A surface made mostly of loops, with charged groups beside exposed hydrophobic ones, asks a binder to satisfy polar atoms and cover nonpolar ones within the same small area. The site on Bowman-Birk type proteinase inhibitor A4, from Hyacinthus orientalis, poses this problem to a ranked series of antibody Fv variants. All structures and binding effects described here are computed, and none is measured.

The target sequence is: WPPVEGRPSCKRCGACTRMWPPEANRCVCDDIVPQCHEGCSKCEKVDTRSGKPLYQCQSFEYYNCAA

The starting design is: VH: EVQLVESGGGLVQPGGSLRLSCAASGFTFSRFAMNWVRQAPGKGLEWVGEIKIEENDYTTHYAESVKGRFTISRDDSKNSLYLQMNSLKTEDTAVYYCARIDTLIGGRSGYRTSSDPWGQGTTVTVSS VL: DIVMTQTPLSLSVTPGQPASISCKSSQSLLYSNGKNLLNWVLQKPGQSPQRLIYEASNRDSGVPDRFSGSGSGTDFTLKISRVEAEDVGVYYCMQAGRLVTFGQGTKLEIK

Modelled complex:
């Protein structure tokens, strides 16, 4: 797995892969953002009330999940 | 609403076989590892095993008490979890629960819905 | 395997009084991500288990604030500040880091 220090942040980690040790886990990030991070392999647009384009990364990626 | 519903329990003789099913709804089943947990009459909870997701090649792990006799499988297209139980023993008599156990995910927002959901359980009785 | 040991195994409490349950693990549950991977689960009579506390101290949604979890490493505590009749059942600590392990359970009864 990649080093913890370079990982993108995620405020709301969703499902994770239940790997051991915890650093080996990939998670789906539930954050809705103006732009998916560069390592996101499945970035999907989210329909918003404002009409501004927002996105959610739907793939399992290596994140630093907030507490 | 997140739901897990077990079925397939019943009375079986020692040495017999039984297949349990768990139907999942209300969440993206294919994203979560799933577990079987059992509870013998008047006893505590005992983990039986887990099956991971496609990203982990559906890897399985088992408690020593069932290893080699029980097989966990899943069908993501049917949102279903299975437990094949072979060479059953009287000590396998229990209520069997399916559960989504995910202790590596913290919930700090109102958008995190439920804790690790458990089914209602299905009863397996192994007796001559 | 990680062994989880609960004390007491049975507890009889007068309504309105506090209750405290201890859980000790054979190995540290404080992992490299800085989290204690310890949950508390309640099984009410005739019901399926339900999670109360995750990551040692975080209450699940809908869990009353009279429930609190504390501890780190190998020693953890669940406290109920004022026991109510609806709190009866069996309380389990559990870890789900590498594999999944439960404590023996603590049966809480109303006096």
């Amino acid at each position: 797995w990649p080093p913890v220090e370079g990982r993108p942040s995620c405020k709301r980690c969703g499902a994770c892969t239940r790997m051991w040790p915890p650093e080996a886990n990939r998670c789906v990030c539930d954050d809705i953002v103006p732009q998916c991070h560069e390592g996101c392999s499945k970035c999907e647009k989210v329909d918003t009330r404002s009409g501004k384009p927002l996105y959610q990364c739907q793939s399992f990626e290596y994140y630093n999940c907030a507490a | 609403e997140v739901q897990l519903v077990e079925s397939g329990g019943g009375l079986v003789q020692p040495g017999g076989s039984l297949r349990l099913s768990c139907a999942a709804s209300g969440f993206t089943f294919s994203r979560f590892a799933m577990n079987w947990v059992r509870q013998a009459p008047g006893k505590g909870l005992e983990w039986v095993g887990e099956i991971k997701i496609e990203e982990n090649d559906y890897t399985t792990h088992y408690a020593e008490s069932v290893k080699g006799r029980f097989t966990i499988s899943r069908d993501d297209s049917k949102n279903s979890l299975y437990l094949q139980m072979n060479s059953l023993k009287t000590e396998d008599t229990a209520v069997y629960y399916c559960a989504r156990i995910d202790t590596l995910i913290g919930g700090r927002s109102g958008y995190r819905t439920s804790s690790d959901p458990w089914g209602q359980g299905t009863t397996v009785t192994v007796s001559s | 395997d990680i062994v989880m040991t609960q004390t007491p195994l049975s507890l009889s409490v007068t309504p309105g009084q506090p209750a405290s349950i201890s859980c000790k693990s054979s190995q540290s549950l404080l992992y490299s991500n800085g989290k204690n991977l310890l949950n508390w689960v309640l099984q009410k009579p005739g019901q399926s288990p339900q999670r109360l506390i995750y990551e040692a101290s975080n209450r699940d949604s809908g869990v009353p604030d009279r429930f609190s979890g504390s501890g780190s490493g190998t020693d953890f505590t669940l406290k109920i500040s004022r026991v109510e009749a609806e709190d009866v059942g069996v309380y389990y600590c559990m870890q789900a880091g590498r594999l999944v392990t439960f404590g023996q359970g603590t049966k809480l009864e109303i006096k």

Binder residues carry the prefix H: or L: for the heavy or light chain, and target residues carry none. Numbering runs sequentially along each chain, following no antibody scheme.

## Step 1: H:E55L and L:S32W

H:Glu55 lies against Thr17, Arg26 and Phe60, while L:Ser32 hydrogen-bonds to Glu23. If H:E55L and L:S32W are made, binding is likely to be poorer. The variant cannot be placed reliably on the target. Losing polar groups near charged partners may be the cause, though neither edit can be singled out. The start remains the best design so far.

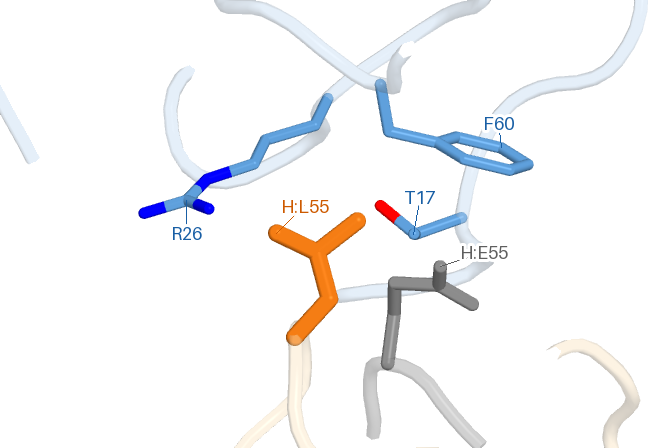
H:E55L beside Thr17, Arg26 and Phe60, with the old side chain in gray, the new one in orange and target residues in blue. The close-ups each come from a single predicted structure, whose polar contacts are dashed; the description keeps to bonds found in a majority of the models.

## Step 2: L:R98P

In CDR-L3, L:Arg98 rests on Trp20. According to the structural model, L:R98P greatly increases binding. Proline keeps that contact, while L:Leu37 now also meets Trp20 and H:Lys52 reaches Met19. A compact, uncharged ring plausibly suits the indole and steadies the loop. The edit is carried forward.

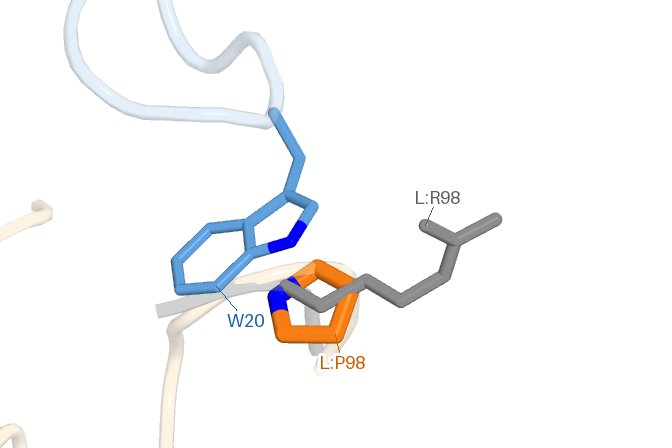
L:R98P beside Trp20.

## Step 3: L:L37K and L:A96V

The binder is altered by L:L37K and L:A96V, where leucine touches Trp20 and the alanine backbone hydrogen-bonds to Arg18. Its predicted grip is thereby much loosened. Both contacts persist, so the cost may lie in putting charge beside the indole, bulk beside Arg18, or both. Neither edit is kept.

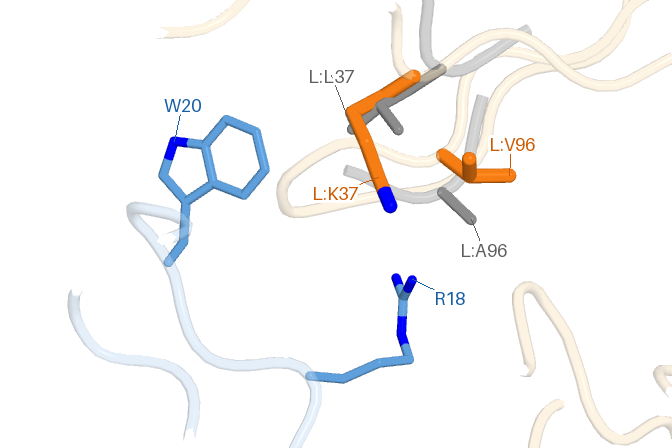
L:L37K and L:A96V with Arg18 and Trp20.

## Step 4: H:T113Y and L:L37V

H:Thr113 has no stable partner on the target, whereas L:Leu37 adjoins Trp20. If H:T113Y and L:L37V are made, binding is likely to be weaker. Tyrosine finds no partner either, and H:Glu55 trades its salt bridge with Arg26 for a backbone hydrogen bond. Valine still meets Trp20 but, being shorter, may cover it less well. The pair is set aside.

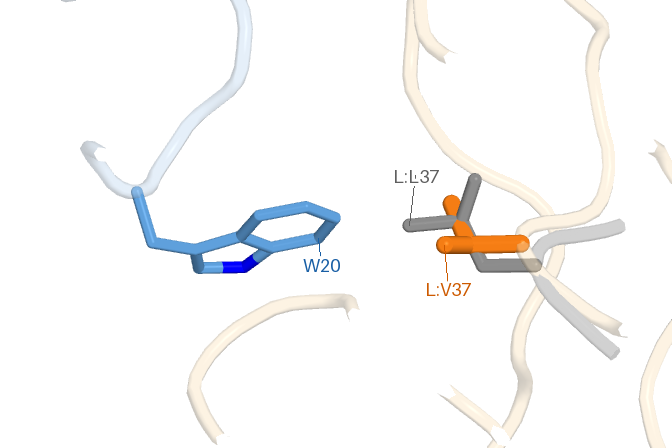
L:L37V next to Trp20.

## Step 5: H:G106F and H:Y111D

In CDR-H3, H:Gly106 grazes Cys13 and H:Tyr111 leans on Arg12. In the model, H:G106F with H:Y111D leaves binding about the same. Phenylalanine contacts Val4, Glu23 and Asn64 and bonds backbone to backbone with Cys65, while aspartate only skims Lys11 and Arg12. Gains and losses may cancel, and the edits are not retained.

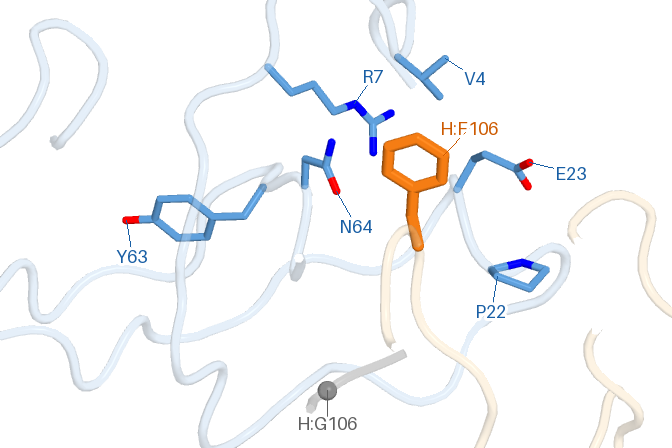
H:G106F near Val4, Glu23 and Asn64, with the old binder laid onto the new pose.

## Step 6: H:F32Y and H:Y111D

The edits H:F32Y and H:Y111D alter rings that touch Ala15 and Arg12, respectively. The modelled grip stays much as it was. H:Tyr32 preserves the Ala15 contact, and aspartate scarcely reaches Arg12, suggesting that the H:Tyr111 ring is dispensable here. The best design so far is unchanged.

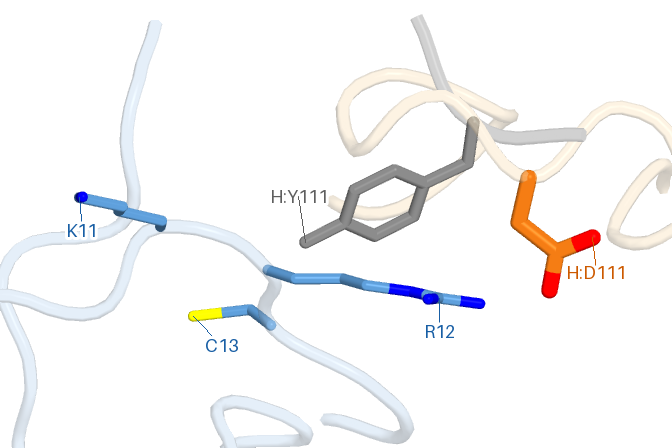
H:Y111D with Lys11, Arg12 and Cys13.

## Step 7: L:K35M

L:Lys35, in CDR-L1, makes only glancing contact with Ala67. If L:K35M is made, binding is likely to be far poorer. No dependable bound arrangement emerges, and so slight a contact does not explain the loss. Lysine stays.

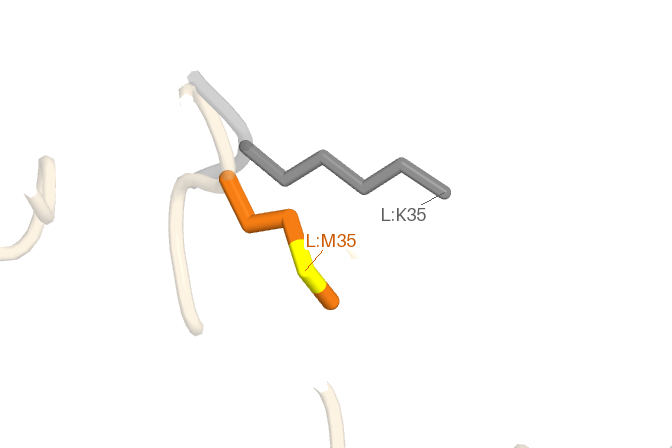
L:K35M, with the old binder laid onto the new pose and no target residue near enough to draw.

## Step 8: H:F32L and H:R112Y

H:Phe32 covers Ala15, and H:Arg112 has no lasting target contact. According to the model, H:F32L with H:R112Y sharply decreases binding. Leucine hardly reaches Ala15, H:Arg31 loses its contact with that residue, and the new tyrosine engages nothing steadily. Uncovering Ala15 is a plausible cause, although the edits are not separated. Both are dropped.

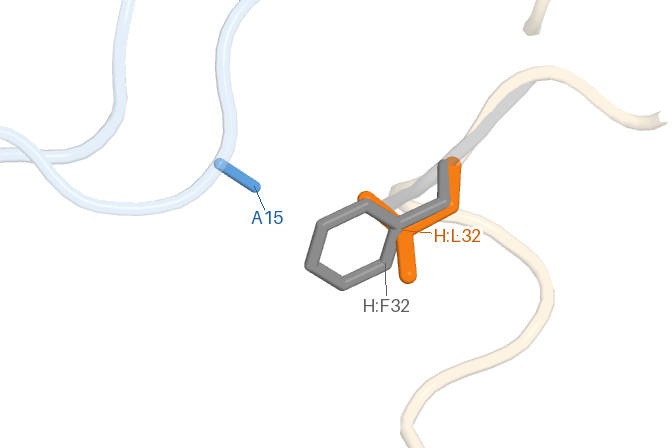
H:F32L beside Ala15.

## Step 9: H:F32Y and H:R112E

The same two residues, one on Ala15 and one unengaged, are altered by H:F32Y and H:R112E. The expected grip is essentially unchanged. Tyrosine holds Ala15, and glutamate approaches the like-charged Asp30 without evident net cost. Comparison with step 8 suggests a preference for an aromatic ring over Ala15. This variant is not adopted.

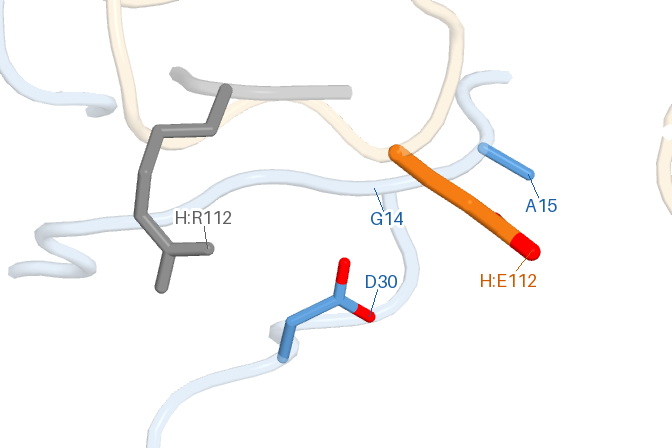
H:R112E near Gly14, Ala15 and Asp30, with the old binder laid onto the new pose.

## Step 10: H:T103E and H:Y111A

H:Thr103 brushes Arg18, and H:Tyr111 lies along Arg12. With H:T103E and H:Y111A, binding is likely to be much weaker. Glutamate forms no salt bridge with Arg18, alanine loses hold of the target, and the L:Ser32 bond to Glu23 disappears. Since other variants tolerate losing this tyrosine, suspicion falls on the glutamate, without proof. Neither is kept.

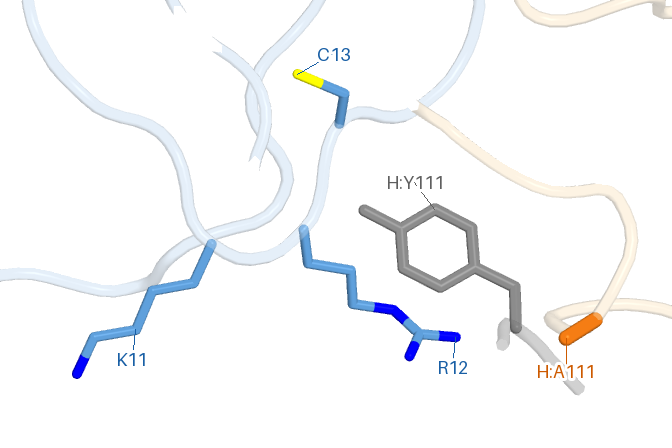
H:Y111A with Lys11, Arg12 and Cys13.

## Step 11: H:R31Y

In CDR-H1, H:Arg31 spans Ala15, Val28 and Phe60 and hydrogen-bonds to Gln58. The model indicates that H:R31Y greatly decreases binding. Tyrosine keeps the nonpolar contacts but not the bond to Gln58. Arginine, which stays, probably suits this patch by combining a long aliphatic stem with a polar tip.

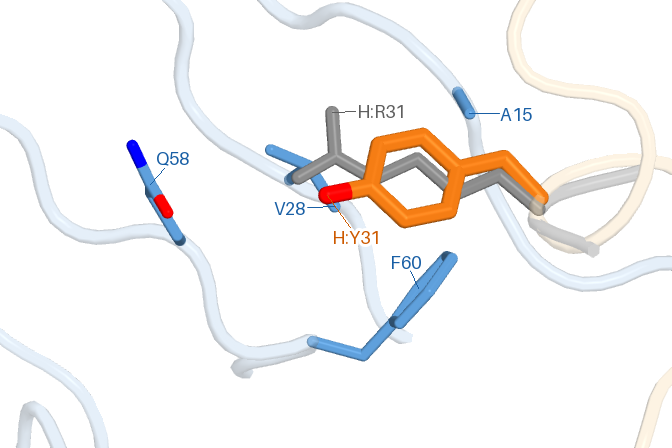
H:R31Y among Ala15, Val28, Gln58 and Phe60.

## Step 12: L:A96L

The binder is altered by L:A96L, at the alanine whose backbone bonds to Arg18. Its computed grip is thereby greatly loosened. Leucine loses that bond and only grazes Arg18 and Trp20. Together with the valine of step 3, this suggests little room for a larger side chain. Alanine is retained.

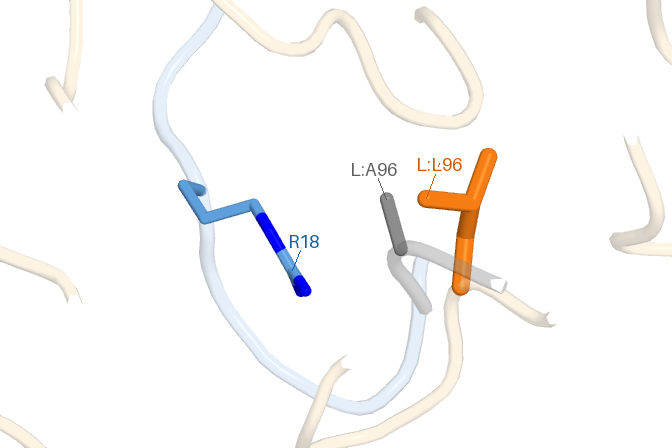
L:A96L beside Arg18.

## Step 13: H:F32Y and H:G107R

H:Phe32 sits on Ala15, and H:Gly107 just reaches Cys13. If H:F32Y and H:G107R are made, binding is likely to be slightly better. Tyrosine keeps Ala15, arginine hydrogen-bonds to the Gly14 backbone, and H:Tyr111 gains a bond to Asp30. These polar contacts may account for the small gain, though neither edit is tested alone. Both enter the best design so far.

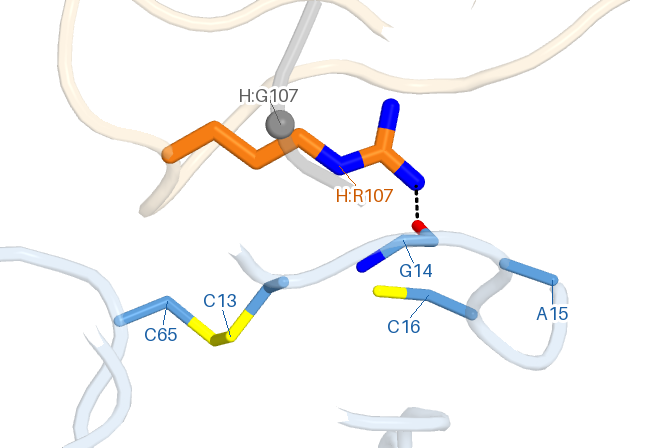
H:G107R near Cys13, Gly14 and Ala15.

## Step 14: H:R107G and H:Y111N

H:Arg107 bonds to Gly14, while H:Tyr111 contacts Arg12, Cys13 and Asp30. According to the model, H:R107G with H:Y111N leaves binding largely unaffected. Glycine makes a main-chain hydrogen bond with Ala66, and asparagine retains only a trace of contact with Arg12. The loop seems able to exchange one set of contacts for another. Arginine and tyrosine remain.

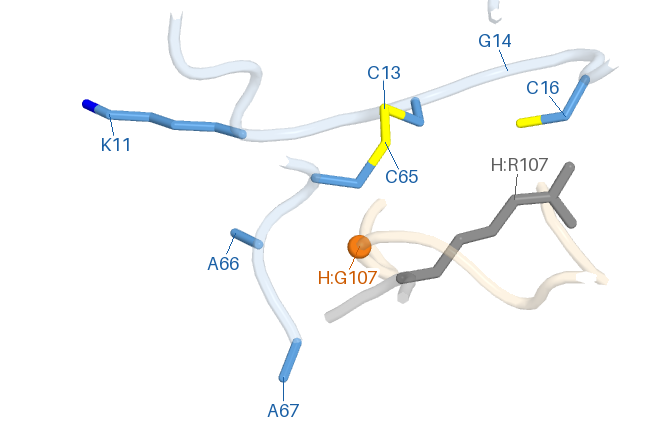
H:R107G with Cys13, Gly14, Cys65 and Ala66.

## Step 15: L:G97Y

L:G97Y replaces a CDR-L3 glycine whose backbone hydrogen-bonds to Arg18. The predicted grip is thereby loosened. Tyrosine lies against Met19 and Trp20 and bonds to their backbones, but Arg18 loses its bonds to this position and to H:Thr103. The new contacts apparently do not repay that loss, and glycine is kept.

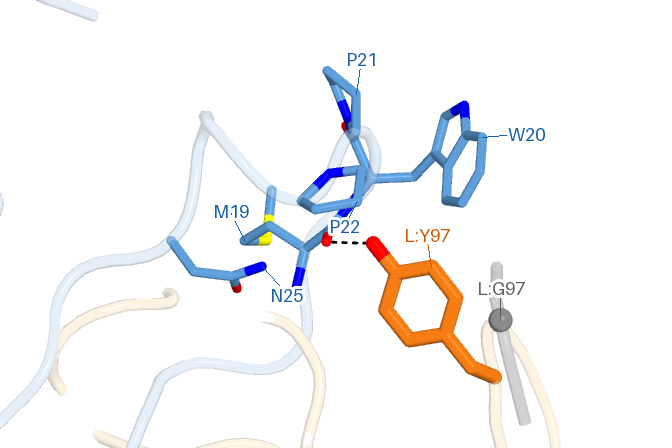
L:G97Y beside Met19, Trp20 and Pro22.

## Step 16: H:I53V and H:R107Y

H:Ile53 touches Phe60, and H:Arg107 bonds to the Gly14 backbone. If H:I53V and H:R107Y are made, binding is likely to be comparable. Tyrosine keeps the Gly14 bond, adds a backbone bond with Cys13 and rests against Cys13, Cys16 and Cys65. Valine gives up Phe60 and merely skims Thr17, perhaps offsetting those gains. Neither is carried forward.

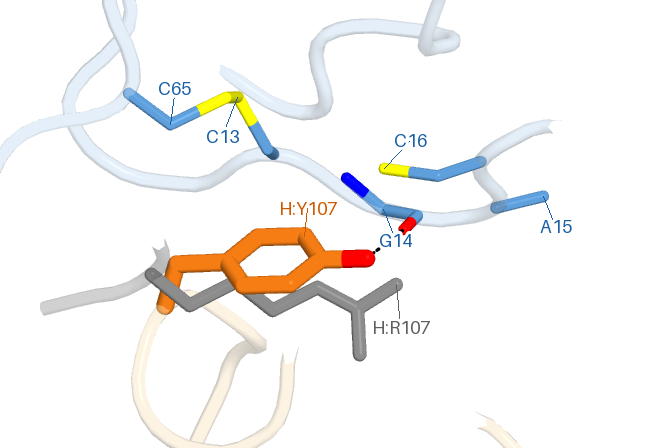
H:R107Y among Cys13, Gly14, Cys16 and Cys65.

## Step 17: H:E55P and L:P98Y

H:Glu55 contacts Arg26 and Phe60, and L:Pro98 contacts Trp20. In the model, H:E55P with L:P98Y strongly decreases binding. H:Pro55 keeps Phe60 and a backbone bond to Arg26 but no longer lies against that arginine, while L:Tyr98 still meets Trp20. Adding one proline and removing another may disturb either loop. Both edits are discarded.

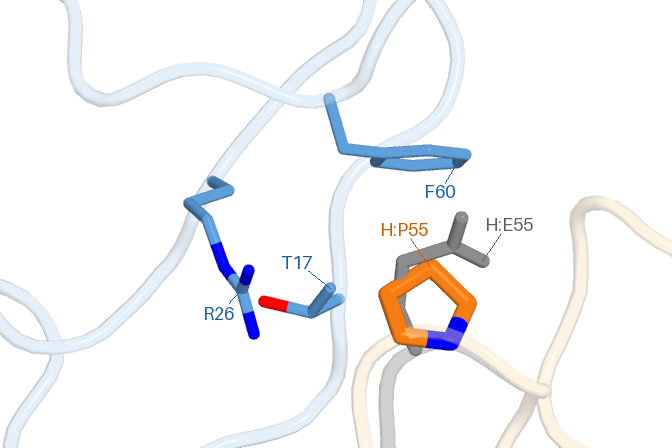
H:E55P with Thr17, Arg26 and Phe60.

## Step 18: H:T113Y and L:V100I

The binder is altered by H:T113Y, at a threonine without a settled partner, and L:V100I, at a valine on the fringe of Arg18. Its predicted grip is thereby slightly tightened. Neither residue gains a contact, although L:Asn33 now meets Pro22, so the cause is unclear. The tolerance of H:T113Y here points to L:L37V as the likelier liability in step 4. Both new edits are kept.

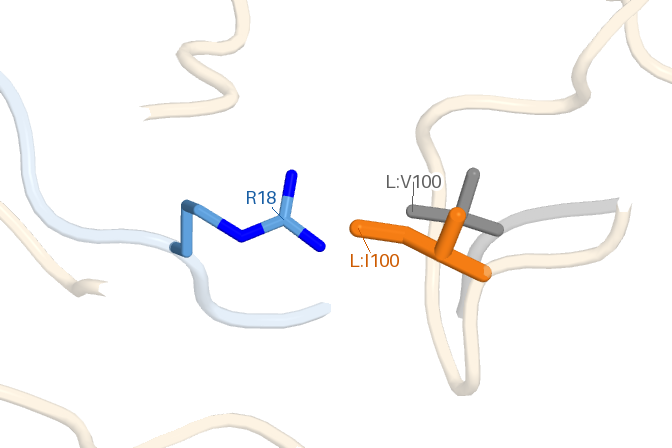
L:V100I near Arg18.

## Step 19: H:R108Y and L:P98M

H:Arg108 now has no persistent target contact, while L:Pro98 rests on Trp20. If H:R108Y and L:P98M are made, binding is likely to be far poorer. The complex is too uncertain for contacts to be assigned. The result fits a preference for L:Pro98, though the heavy-chain edit may contribute, and neither is adopted.

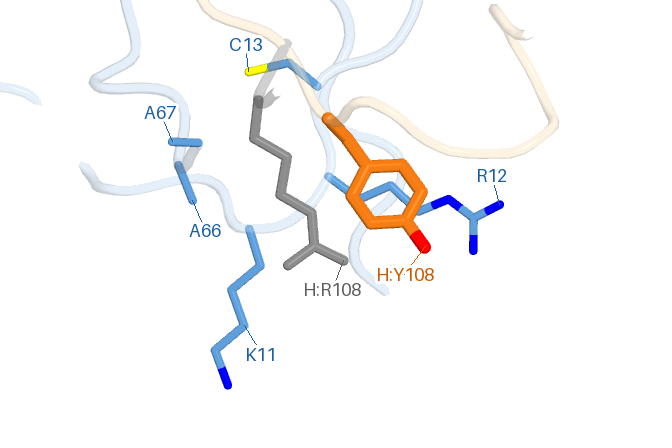
H:R108Y with Lys11, Arg12, Cys13, Ala66 and Ala67.

## What the target favors

The best design overall carries H:F32Y, H:G107R, H:T113Y, L:R98P and L:V100I. It is predicted to bind far better than the start, with L:R98P supplying the only large gain.

Its sequence is: VH: EVQLVESGGGLVQPGGSLRLSCAASGFTFSRYAMNWVRQAPGKGLEWVGEIKIEENDYTTHYAESVKGRFTISRDDSKNSLYLQMNSLKTEDTAVYYCARIDTLIGRRSGYRYSSDPWGQGTTVTVSS VL: DIVMTQTPLSLSVTPGQPASISCKSSQSLLYSNGKNLLNWVLQKPGQSPQRLIYEASNRDSGVPDRFSGSGSGTDFTLKISRVEAEDVGVYYCMQAGPLITFGQGTKLEIK

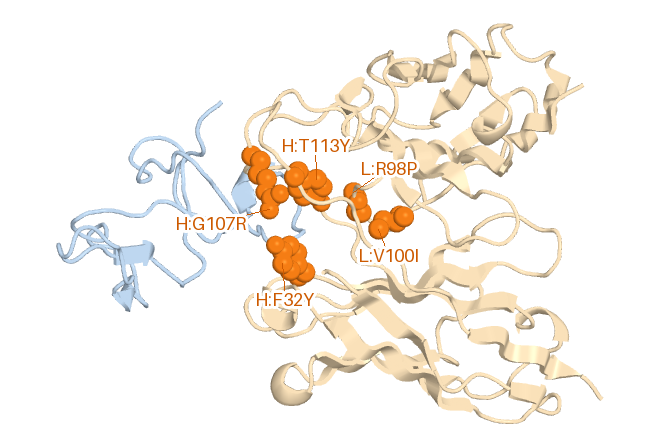
The final complex, with the target in pale blue, the binder in pale orange and side chains that differ from the start as orange spheres.

The predictions favor an interface built around Arg18 and Trp20. Arg18 takes a salt bridge from H:Glu50 and backbone hydrogen bonds from L:Ala96 and L:Gly97, both best kept small, while H:Lys52 bonds to its main chain. Trp20 is best served by uncharged neighbors: L:Pro98, L:Leu37 and L:Tyr31. On the patch formed by Ala15, Val28 and Phe60, the models prefer H:Arg31, which also bonds to Gln58, followed by an aromatic residue such as H:Tyr32. They also favor retaining L:Lys35, for reasons the contacts leave open, and, on the evidence of paired edits only, H:Glu55, H:Thr103 and L:Ser32.

Heavy-chain positions 106, 107 and 111 accept several substitutions, but extra contacts there bring little predicted benefit. The changes to avoid are those that crowd the CDR-L3 backbone at Arg18, put charge against Trp20, or exchange an established hydrogen bond for bulk.